# Side-chain changes in a nanobody against a PTS EIIB type-3 domain-containing protein

The target is a PTS EIIB type-3 domain-containing protein from Gammaproteobacteria.

Target sequence: MIKILLISDTGISPQMLAQKMRDDAQARGIDVSIECRSVFDYRECAAEYDAALLAPQSRHHLRECQQSAAAAGKPLACIDPDLFWDLKSAAVLDLALSLLNNP

Starting nanobody, numbered sequentially along the chain: QWQLVESGGGLVQAGGSLRLSCTASGFTFSDYDMAWYRQTAGNEREWVAFISTGGSTFYAKSVKGRFTISRDNAKNTVYLQMNSLKPEDTAVYYCATMGWDLELGRLQMYWGQGTPVTVSS

Structure prediction before any mutation:
């Protein structure tokens, strides 16, 4: 099972995107888990996930998250605001899967 | 019962301005992020602007620098100030929030009925 982490500050919008990504993965037959965690927890949990996606509202934490990802040997990308708030969950899921294929 | 009611739409010439309002009821407005979306006939709704509970704002690339989202928690109202309007901005504008639907046990988008905006050349 592929483990994807969605990192953000507090709020409901990351959970809504994750919910739609899980629906898309199920419809496509992809064995993936998608979890939401705080940007402040990422350093401690980065190694538990195969890839991480940073929500655009937390973009000012990007450098810190990149350092934590590198220390854990894990890929990280920031989600484009248009993809995030348009809830383009299939595209965001593809972004996450591409990180695993193109380190 | 969660309700969102948009107002302020209308006909305006290109280069003009409009201010949209959305009044919320049935939930604790200050606890929820708010957003504006728009839709042309035959297309999906597209995101326009977002404002967090803390007042942080984000804009779609097509409107950044021209539109301003704001909120007044005392009036349970979110606003969209639209400046330098273009014919491409012609759409029905919806305010929205995300919340938990207890019957479905899932997060859902909650929408107003929309307010139409027409920008003539």
């Amino acid at each position: 099972m592929i483990k994807i982490l969605l990192i953000s500050d507090t709020g409901i919008s990351p959970q809504m995107l994750a919910q739609k990504m899980r629906d898309d993965a199920q419809a496509r037959g992809i064995d993936v888990s998608i979890e939401c965690r705080s940007v402040f927890d990422y350093r401690e949990c980065a190694a538990e996930y195969d890839a991480a996606l940073l929500a655009p509202q937390s973009r000012h934490h990007l450098r810190e998250c990149q350092q934590s990802a590198a220390a854990a040997g894990k890929p990280l990308a920031c989600i484009d605001p248009d993809l995030f708030w348009d809830l383009k969950s299939a595209a965001v899921l593809d972004l996450a899967l591409s990180l695993l294929n193109n380190p | 019962q969660w309700q969102l009611v948009e107002s302020g739409g209308g006909l305006v010439q290109a280069g003009g301005s409009l201010r949209l309002s959305c009044t919320a009821s049935g939930f604790t407005f200050s606890d929820y992020d708010m957003a504006w979306y728009r839709q042309t006939a035959g297309n999906e709704r597209e995101w326009v602007a977002f404002i967090s509970t803390g007042g942080s704002t984000f804009y779609a690339k097509s409107v950044k620098g021209r539109f301003t989202i704001s909120r007044d928690n005392a009036k349970n109202t979110v606003y969209l100030q639209m400046n330098s309007l273009k014919p491409e901005d012609t759409a029905v504008y919806y305010c929205a929030t995300m919340g938990w639907d207890l019957e479905l046990g899932r997060l859902q988008m909650y929408w107003g009925q929309g307010t139409p905006v027409t920008v003539s050349s």

All structures and binding effects described here are predicted by computation, and none was measured in an experiment.

1. The first variant combines M98W and M109F in the nanobody's CDR3. Met98 lies against target Ile12, Ser13, Met16 and Leu87, while Met109 also meets Met16. The pair ranks far below the starting design, which remains the incumbent. No reliable bound structure emerges. Rigid aromatic rings may fit poorly where flexible methionines can follow the surface, though neither change can be blamed alone.

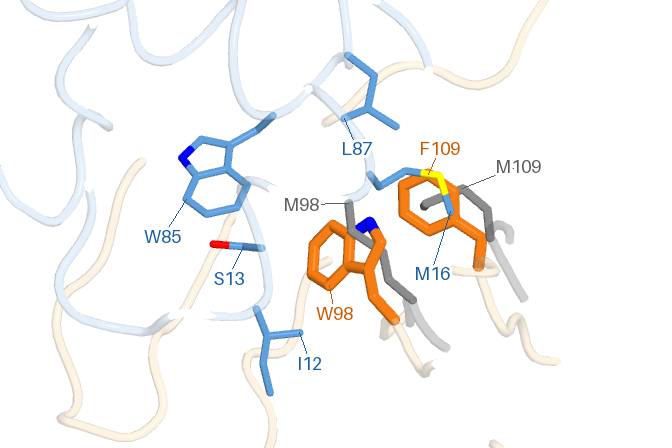
M98W and M109F, with old side chains in gray, new ones in orange, and target Ile12, Ser13, Met16, Trp85 and Leu87 in blue. The close-ups each come from a single predicted structure, whose polar contacts are dashed; the text counts only contacts that most of the models share.

2. R106Y replaces a CDR3 arginine that rests against target Gln19 and forms a salt bridge with Asp23. The result is a large predicted loss, and the nanobody cannot be placed on the target with any certainty. Tyrosine offers bulk and a hydroxyl but no positive charge, so losing the partner for Asp23 is a likely cause.

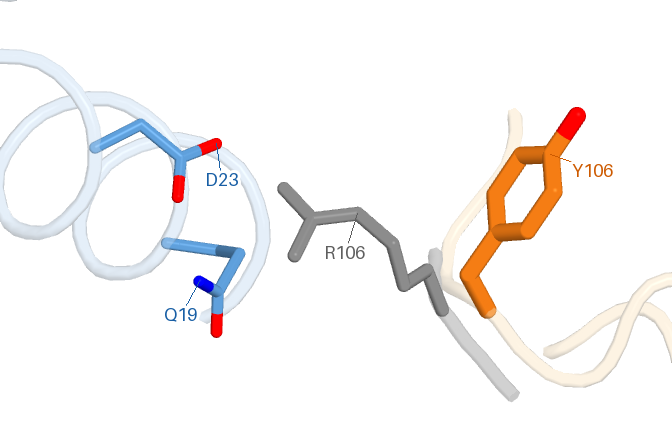
R106Y beside target Gln19 and Asp23.

3. M98P and Q108A come together in CDR3. Met98 contacts target Ile12, Ser13, Met16 and Leu87, whereas Gln108 only grazes Met16. This variant scores far below the incumbent and yields no dependable complex. Proline lacks methionine's reach and restricts the backbone, which could disturb the loop, but the alanine may also contribute.

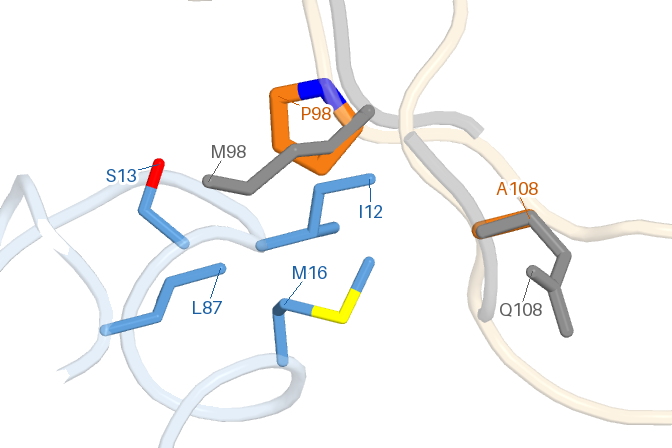
M98P and Q108A with target Ile12, Ser13, Met16 and Leu87.

4. F58N in CDR2 is paired with Q108A in CDR3. Phe58 sits against target Gln57 and Trp85, and Gln108 brushes Met16. The variant ranks much lower, with its binding arrangement unresolved. A small polar amide is probably a poor substitute for a phenyl ring beside tryptophan. However, Q108A is shared with the previous variant and cannot be ruled out in either loss.

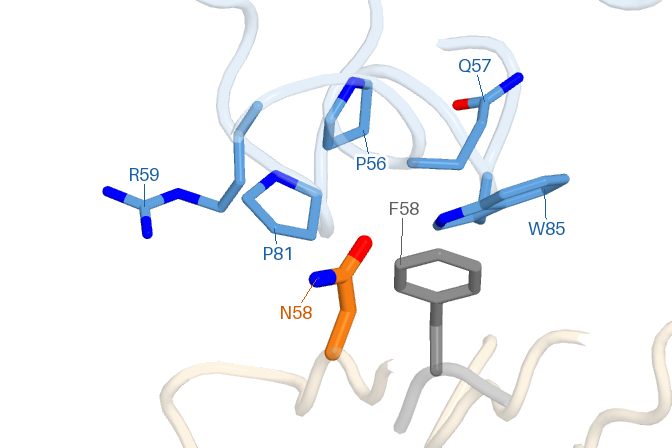
F58N among target Pro56, Gln57, Arg59, Pro81 and Trp85.

5. F50V exchanges a CDR2 phenylalanine that touches target Trp85 for valine. It scores above the starting design and becomes the incumbent. Val50 still reaches Trp85, and the nanobody's framework residue Trp47 gains a hydrogen bond to target Asp82. The shorter side chain plausibly lets this target helix settle more comfortably against the nanobody while preserving the nonpolar contact.

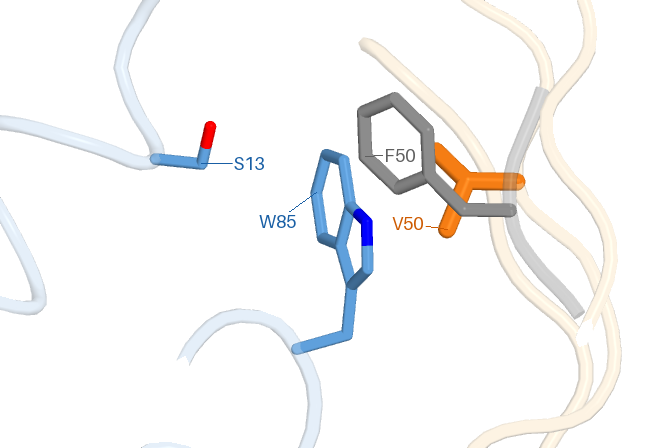
F50V with target Ser13 and Trp85.

6. With Val50 carried forward, F58H alters the CDR2 ring that lies against target Gln57 and Trp85. A large predicted loss follows, and no trustworthy placement is found. Histidine is aromatic, but smaller and more polar than phenylalanine. Because this change stands alone, it gives more direct evidence that the site prefers a hydrophobic ring.

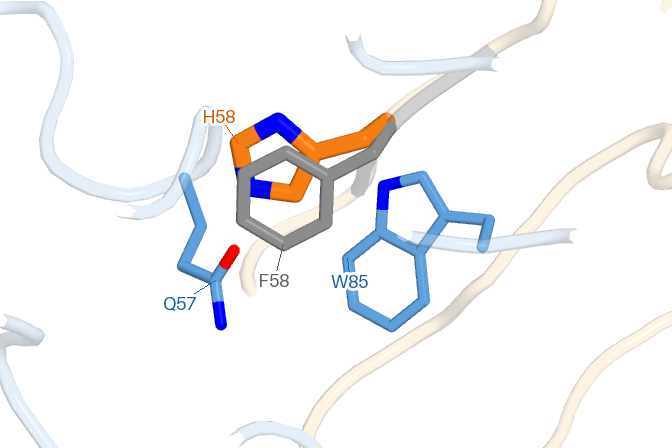
F58H, overlaid on the earlier design's pose, with target Gln57 and Trp85.

7. Y32L in CDR1 accompanies W100Y in CDR3. Tyr32 leans on target Ile12, while Trp100 has no persistent contact with the target. The variant ranks higher, so both changes join Val50 in the incumbent. Neither Leu32 nor Tyr100 touches the target consistently. The contacts therefore do not explain the gain, and the credit cannot be divided between the two changes.

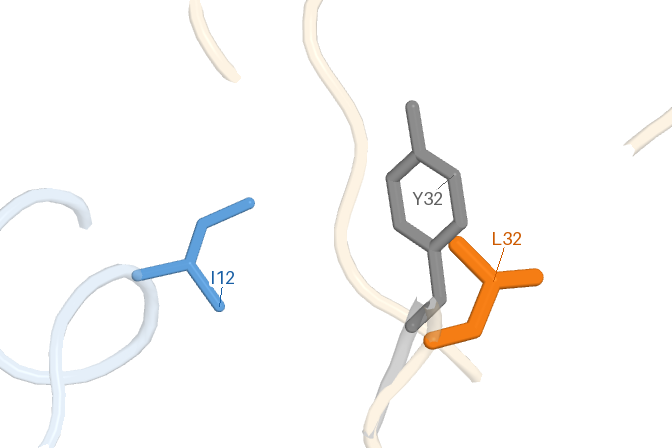
Y32L near target Ile12.

8. R106H puts histidine in place of the CDR3 arginine that meets target Gln19 and pairs with Asp23. It scores far below the incumbent. His106 makes no lasting contact, and the backbone of neighboring Leu107 loses its hydrogen bond to target Gln19. Histidine is shorter and mostly uncharged at neutral pH, so it probably cannot anchor this stretch of the loop as arginine does.

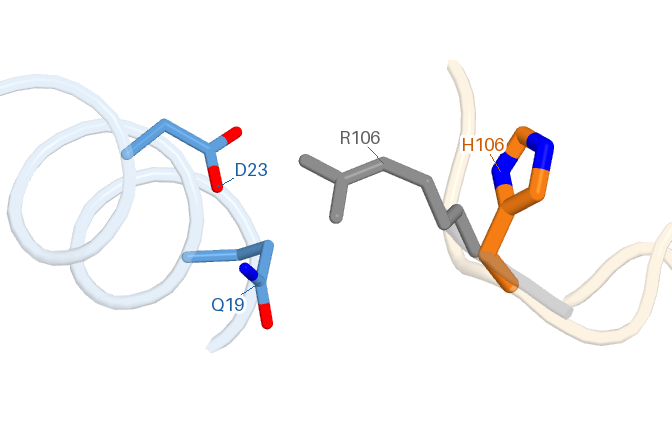
R106H with target Gln19 and Asp23.

9. R106N swaps the same arginine, with its contacts to target Gln19 and Asp23, for asparagine. The predicted loss is large. Asn106 does not hold on to the target, and the hydrogen bond from the nanobody's Leu107 backbone to Gln19 again disappears. An ability to form hydrogen bonds seems insufficient here without arginine's length and charge.

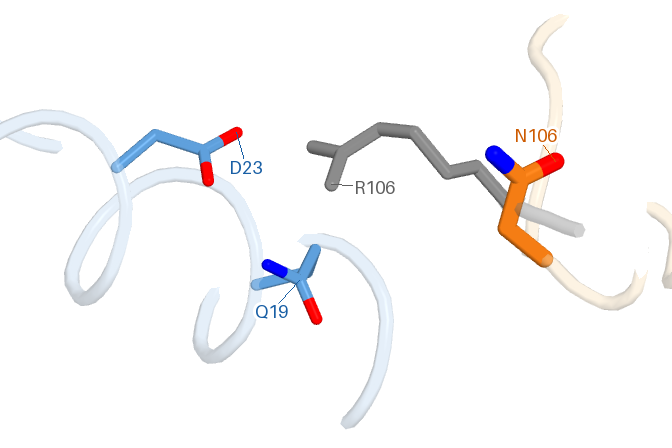
R106N alongside target Gln19 and Asp23.

10. V50L lengthens the CDR2 side chain that touches target Trp85. This variant ranks far lower, and Val50 stays. There is no credible bound model to inspect, so any explanation is tentative. Leucine is hydrophobic like valine but has an extra carbon and branches farther from the backbone, suggesting that size and shape matter at this position.

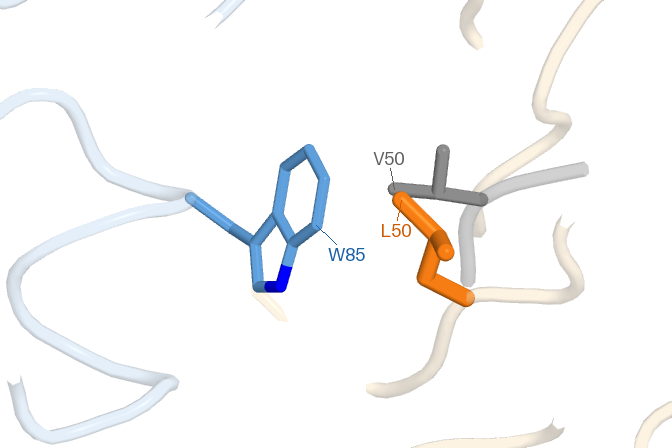
V50L next to target Trp85.

11. V50Y places tyrosine where the incumbent's valine meets target Trp85. The variant scores far below the incumbent. Tyr50 keeps that contact, and nanobody Lys61 gains a salt bridge to target Asp80, but the hydrogen bond between nanobody Trp47 and target Asp82 is lost. The ring may push the partners into a less favorable alignment for which the new salt bridge does not compensate.

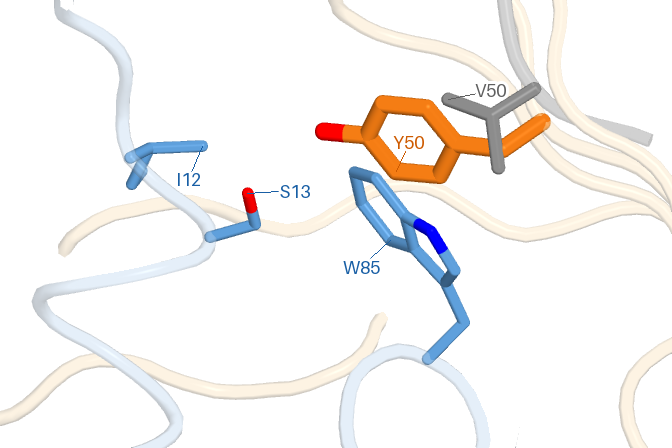
V50Y with target Ile12, Ser13 and Trp85.

12. S52D changes a CDR2 serine that has no regular contact with the target. It brings a predicted gain, and Asp52 enters the incumbent. The aspartate only skims Thr10 in a target loop. Its charge might improve the local electrostatics, but so faint a contact does not by itself account for the result.

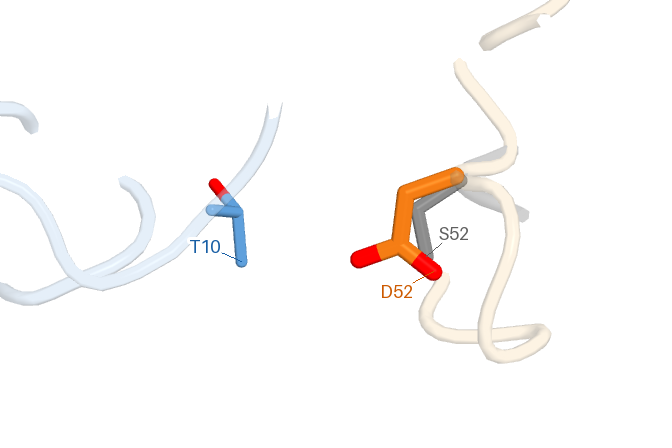
S52D near target Thr10.

13. V50F restores the starting phenylalanine where valine contacts target Trp85, now in a nanobody carrying Leu32, Asp52 and Tyr100. It ranks lower, so valine is retained. Phe50 touches Trp85, nanobody Lys61 pairs with target Asp80, and nanobody Met109 picks up contact with target Met16. As with tyrosine, however, Trp47 gives up its hydrogen bond to target Asp82. This mirrors variant 5 and supports the idea that bulk at position 50 hinders the neighboring fit.

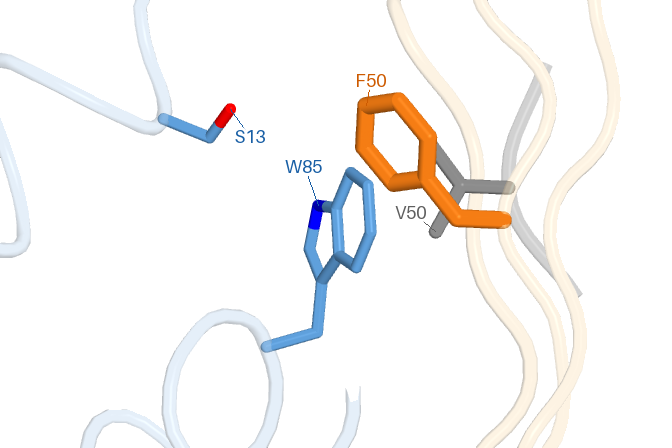
V50F beside target Ser13 and Trp85.

14. G99N adds a side chain to a CDR3 glycine that lies at the edge of contact with target Ile12. The variant ranks about level with the incumbent, and Gly99 is kept. Asn99 finds no stable partner on the target. The loop apparently has room for asparagine but draws no benefit from it.

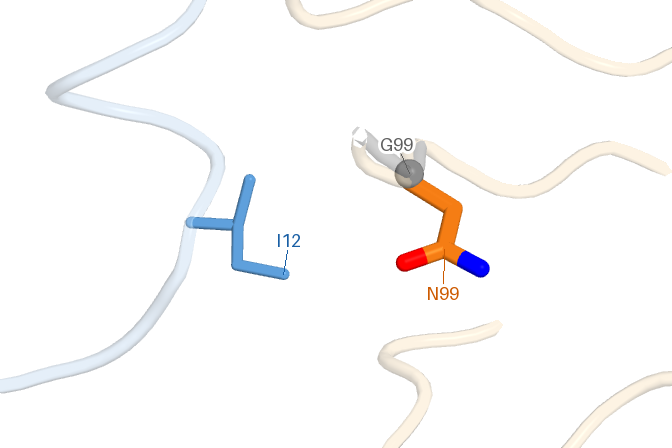
G99N near target Ile12.

15. G99I and R106Y are combined in CDR3. Gly99 lightly brushes target Ile12, while Arg106 engages Gln19 and Asp23. Together they produce a large predicted loss, with no well-defined complex. R106Y already ranked far lower alone in the starting design, so it could be sufficient to explain this outcome. Little can be concluded about isoleucine at position 99.

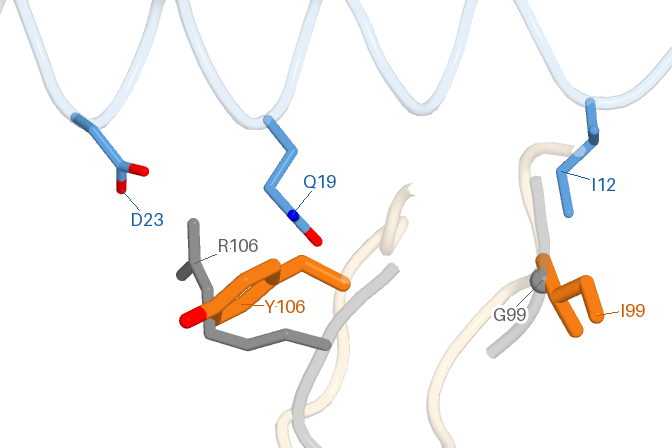
G99I and R106Y, overlaid on the earlier design's pose, with target Ile12, Gln19 and Asp23.

16. L107P replaces a CDR3 leucine that nestles among target Ile12, Gln15 and Met16 and bonds to Gln19 through its backbone. The variant ranks far beneath the incumbent. Pro107 still meets Ile12, Gln15 and Met16, and nanobody Phe58 adds contact with target Pro56. In the framework, however, Glu44 loses its salt bridge to target Lys88, and Trp47 its hydrogen bond to target Asp82. Proline's constrained backbone may shift how the whole nanobody sits, with effects well beyond the changed residue.

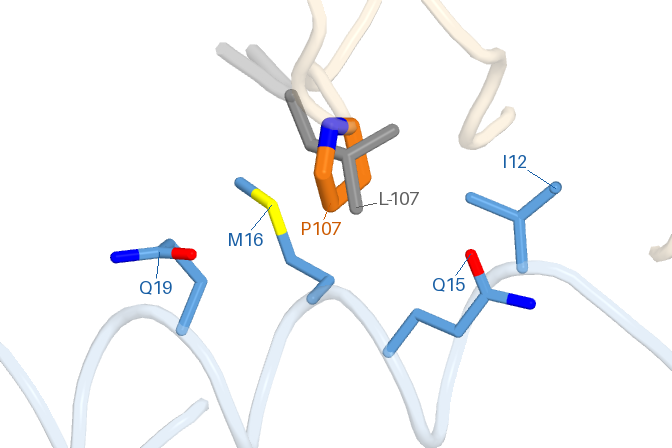
L107P among target Ile12, Gln15, Met16 and Gln19.

17. R106E reverses the charge of the CDR3 residue that lies along target Gln19 and bridges to Asp23. It scores far below the incumbent, which keeps its arginine. Glu106 has no sustained target contact, and the Leu107 backbone loses its bond to target Gln19, although nanobody Met109 gains contact with target Met16. Repulsion from Asp23 may contribute, but the neutral replacements also fare badly, so the absence of arginine's long, positive side chain is the simpler explanation.

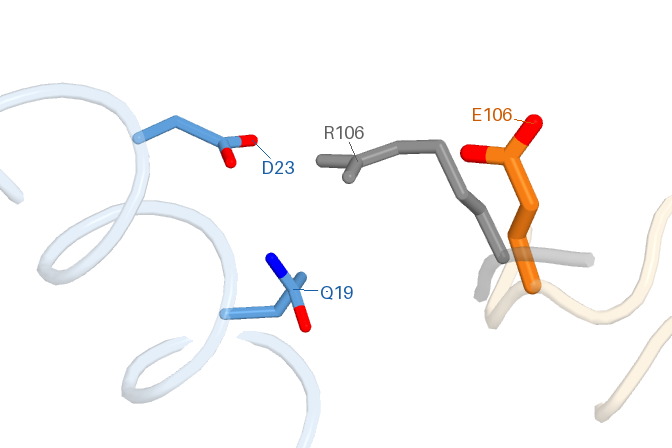
R106E with target Gln19 and Asp23.

The best design overall is variant 12, which carries Y32L, F50V, S52D and W100Y. It ranks far above the starting nanobody, and its interface is predicted with confidence.

Final sequence: QWQLVESGGGLVQAGGSLRLSCTASGFTFSDLDMAWYRQTAGNEREWVAVIDTGGSTFYAKSVKGRFTISRDNAKNTVYLQMNSLKPEDTAVYYCATMGYDLELGRLQMYWGQGTPVTVSS

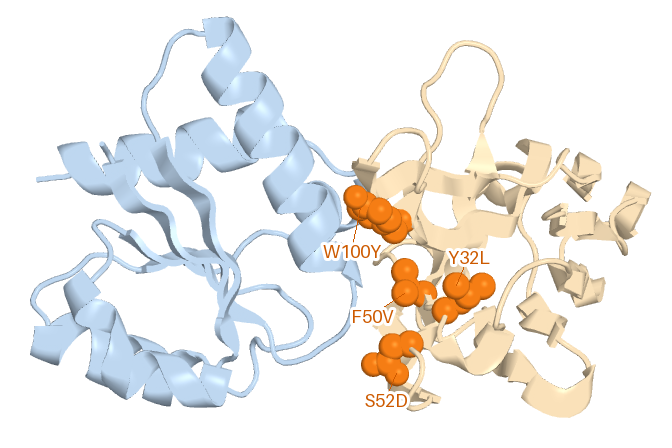
The whole final complex, with the target in pale blue, the nanobody in pale orange, and side chains that differ from the start as orange spheres.

The predictions favor a binder that grips the target's Ile12 to Asp23 stretch with CDR3. Position 106 calls for arginine, which reaches target Asp23 and appears to support the backbone bond from Leu107 to target Gln19. Nanobody Met98 and Leu107 supply adaptable nonpolar side chains against target Ile12 and Met16, while Met98 and Met109 meet target Leu87.

Around target Trp85, the predictions favor a compact valine at nanobody position 50 and a hydrophobic phenyl ring at 58. The framework also takes part in the modelled interface: Tyr37 bonds to the Trp85 backbone, Glu44 pairs with Lys88, and Trp47 lies against the helix while bonding to Asp82 and, through its backbone, Asp86. These framework residues were not varied, so their alternatives are unknown. Leu32 and Tyr100 as a pair, and Asp52, are worth keeping for their predicted gains, although they make little or no direct contact.

The predictions argue against larger side chains at 50, smaller polar ones at 58, neutral or acidic ones at 106, and proline at 107. They also disfavor aromatic rings at 98 and 109 together, and proline at 98 combined with alanine at 108. A new contact deserves caution when it comes at the expense of the existing hydrogen bonds and salt bridges.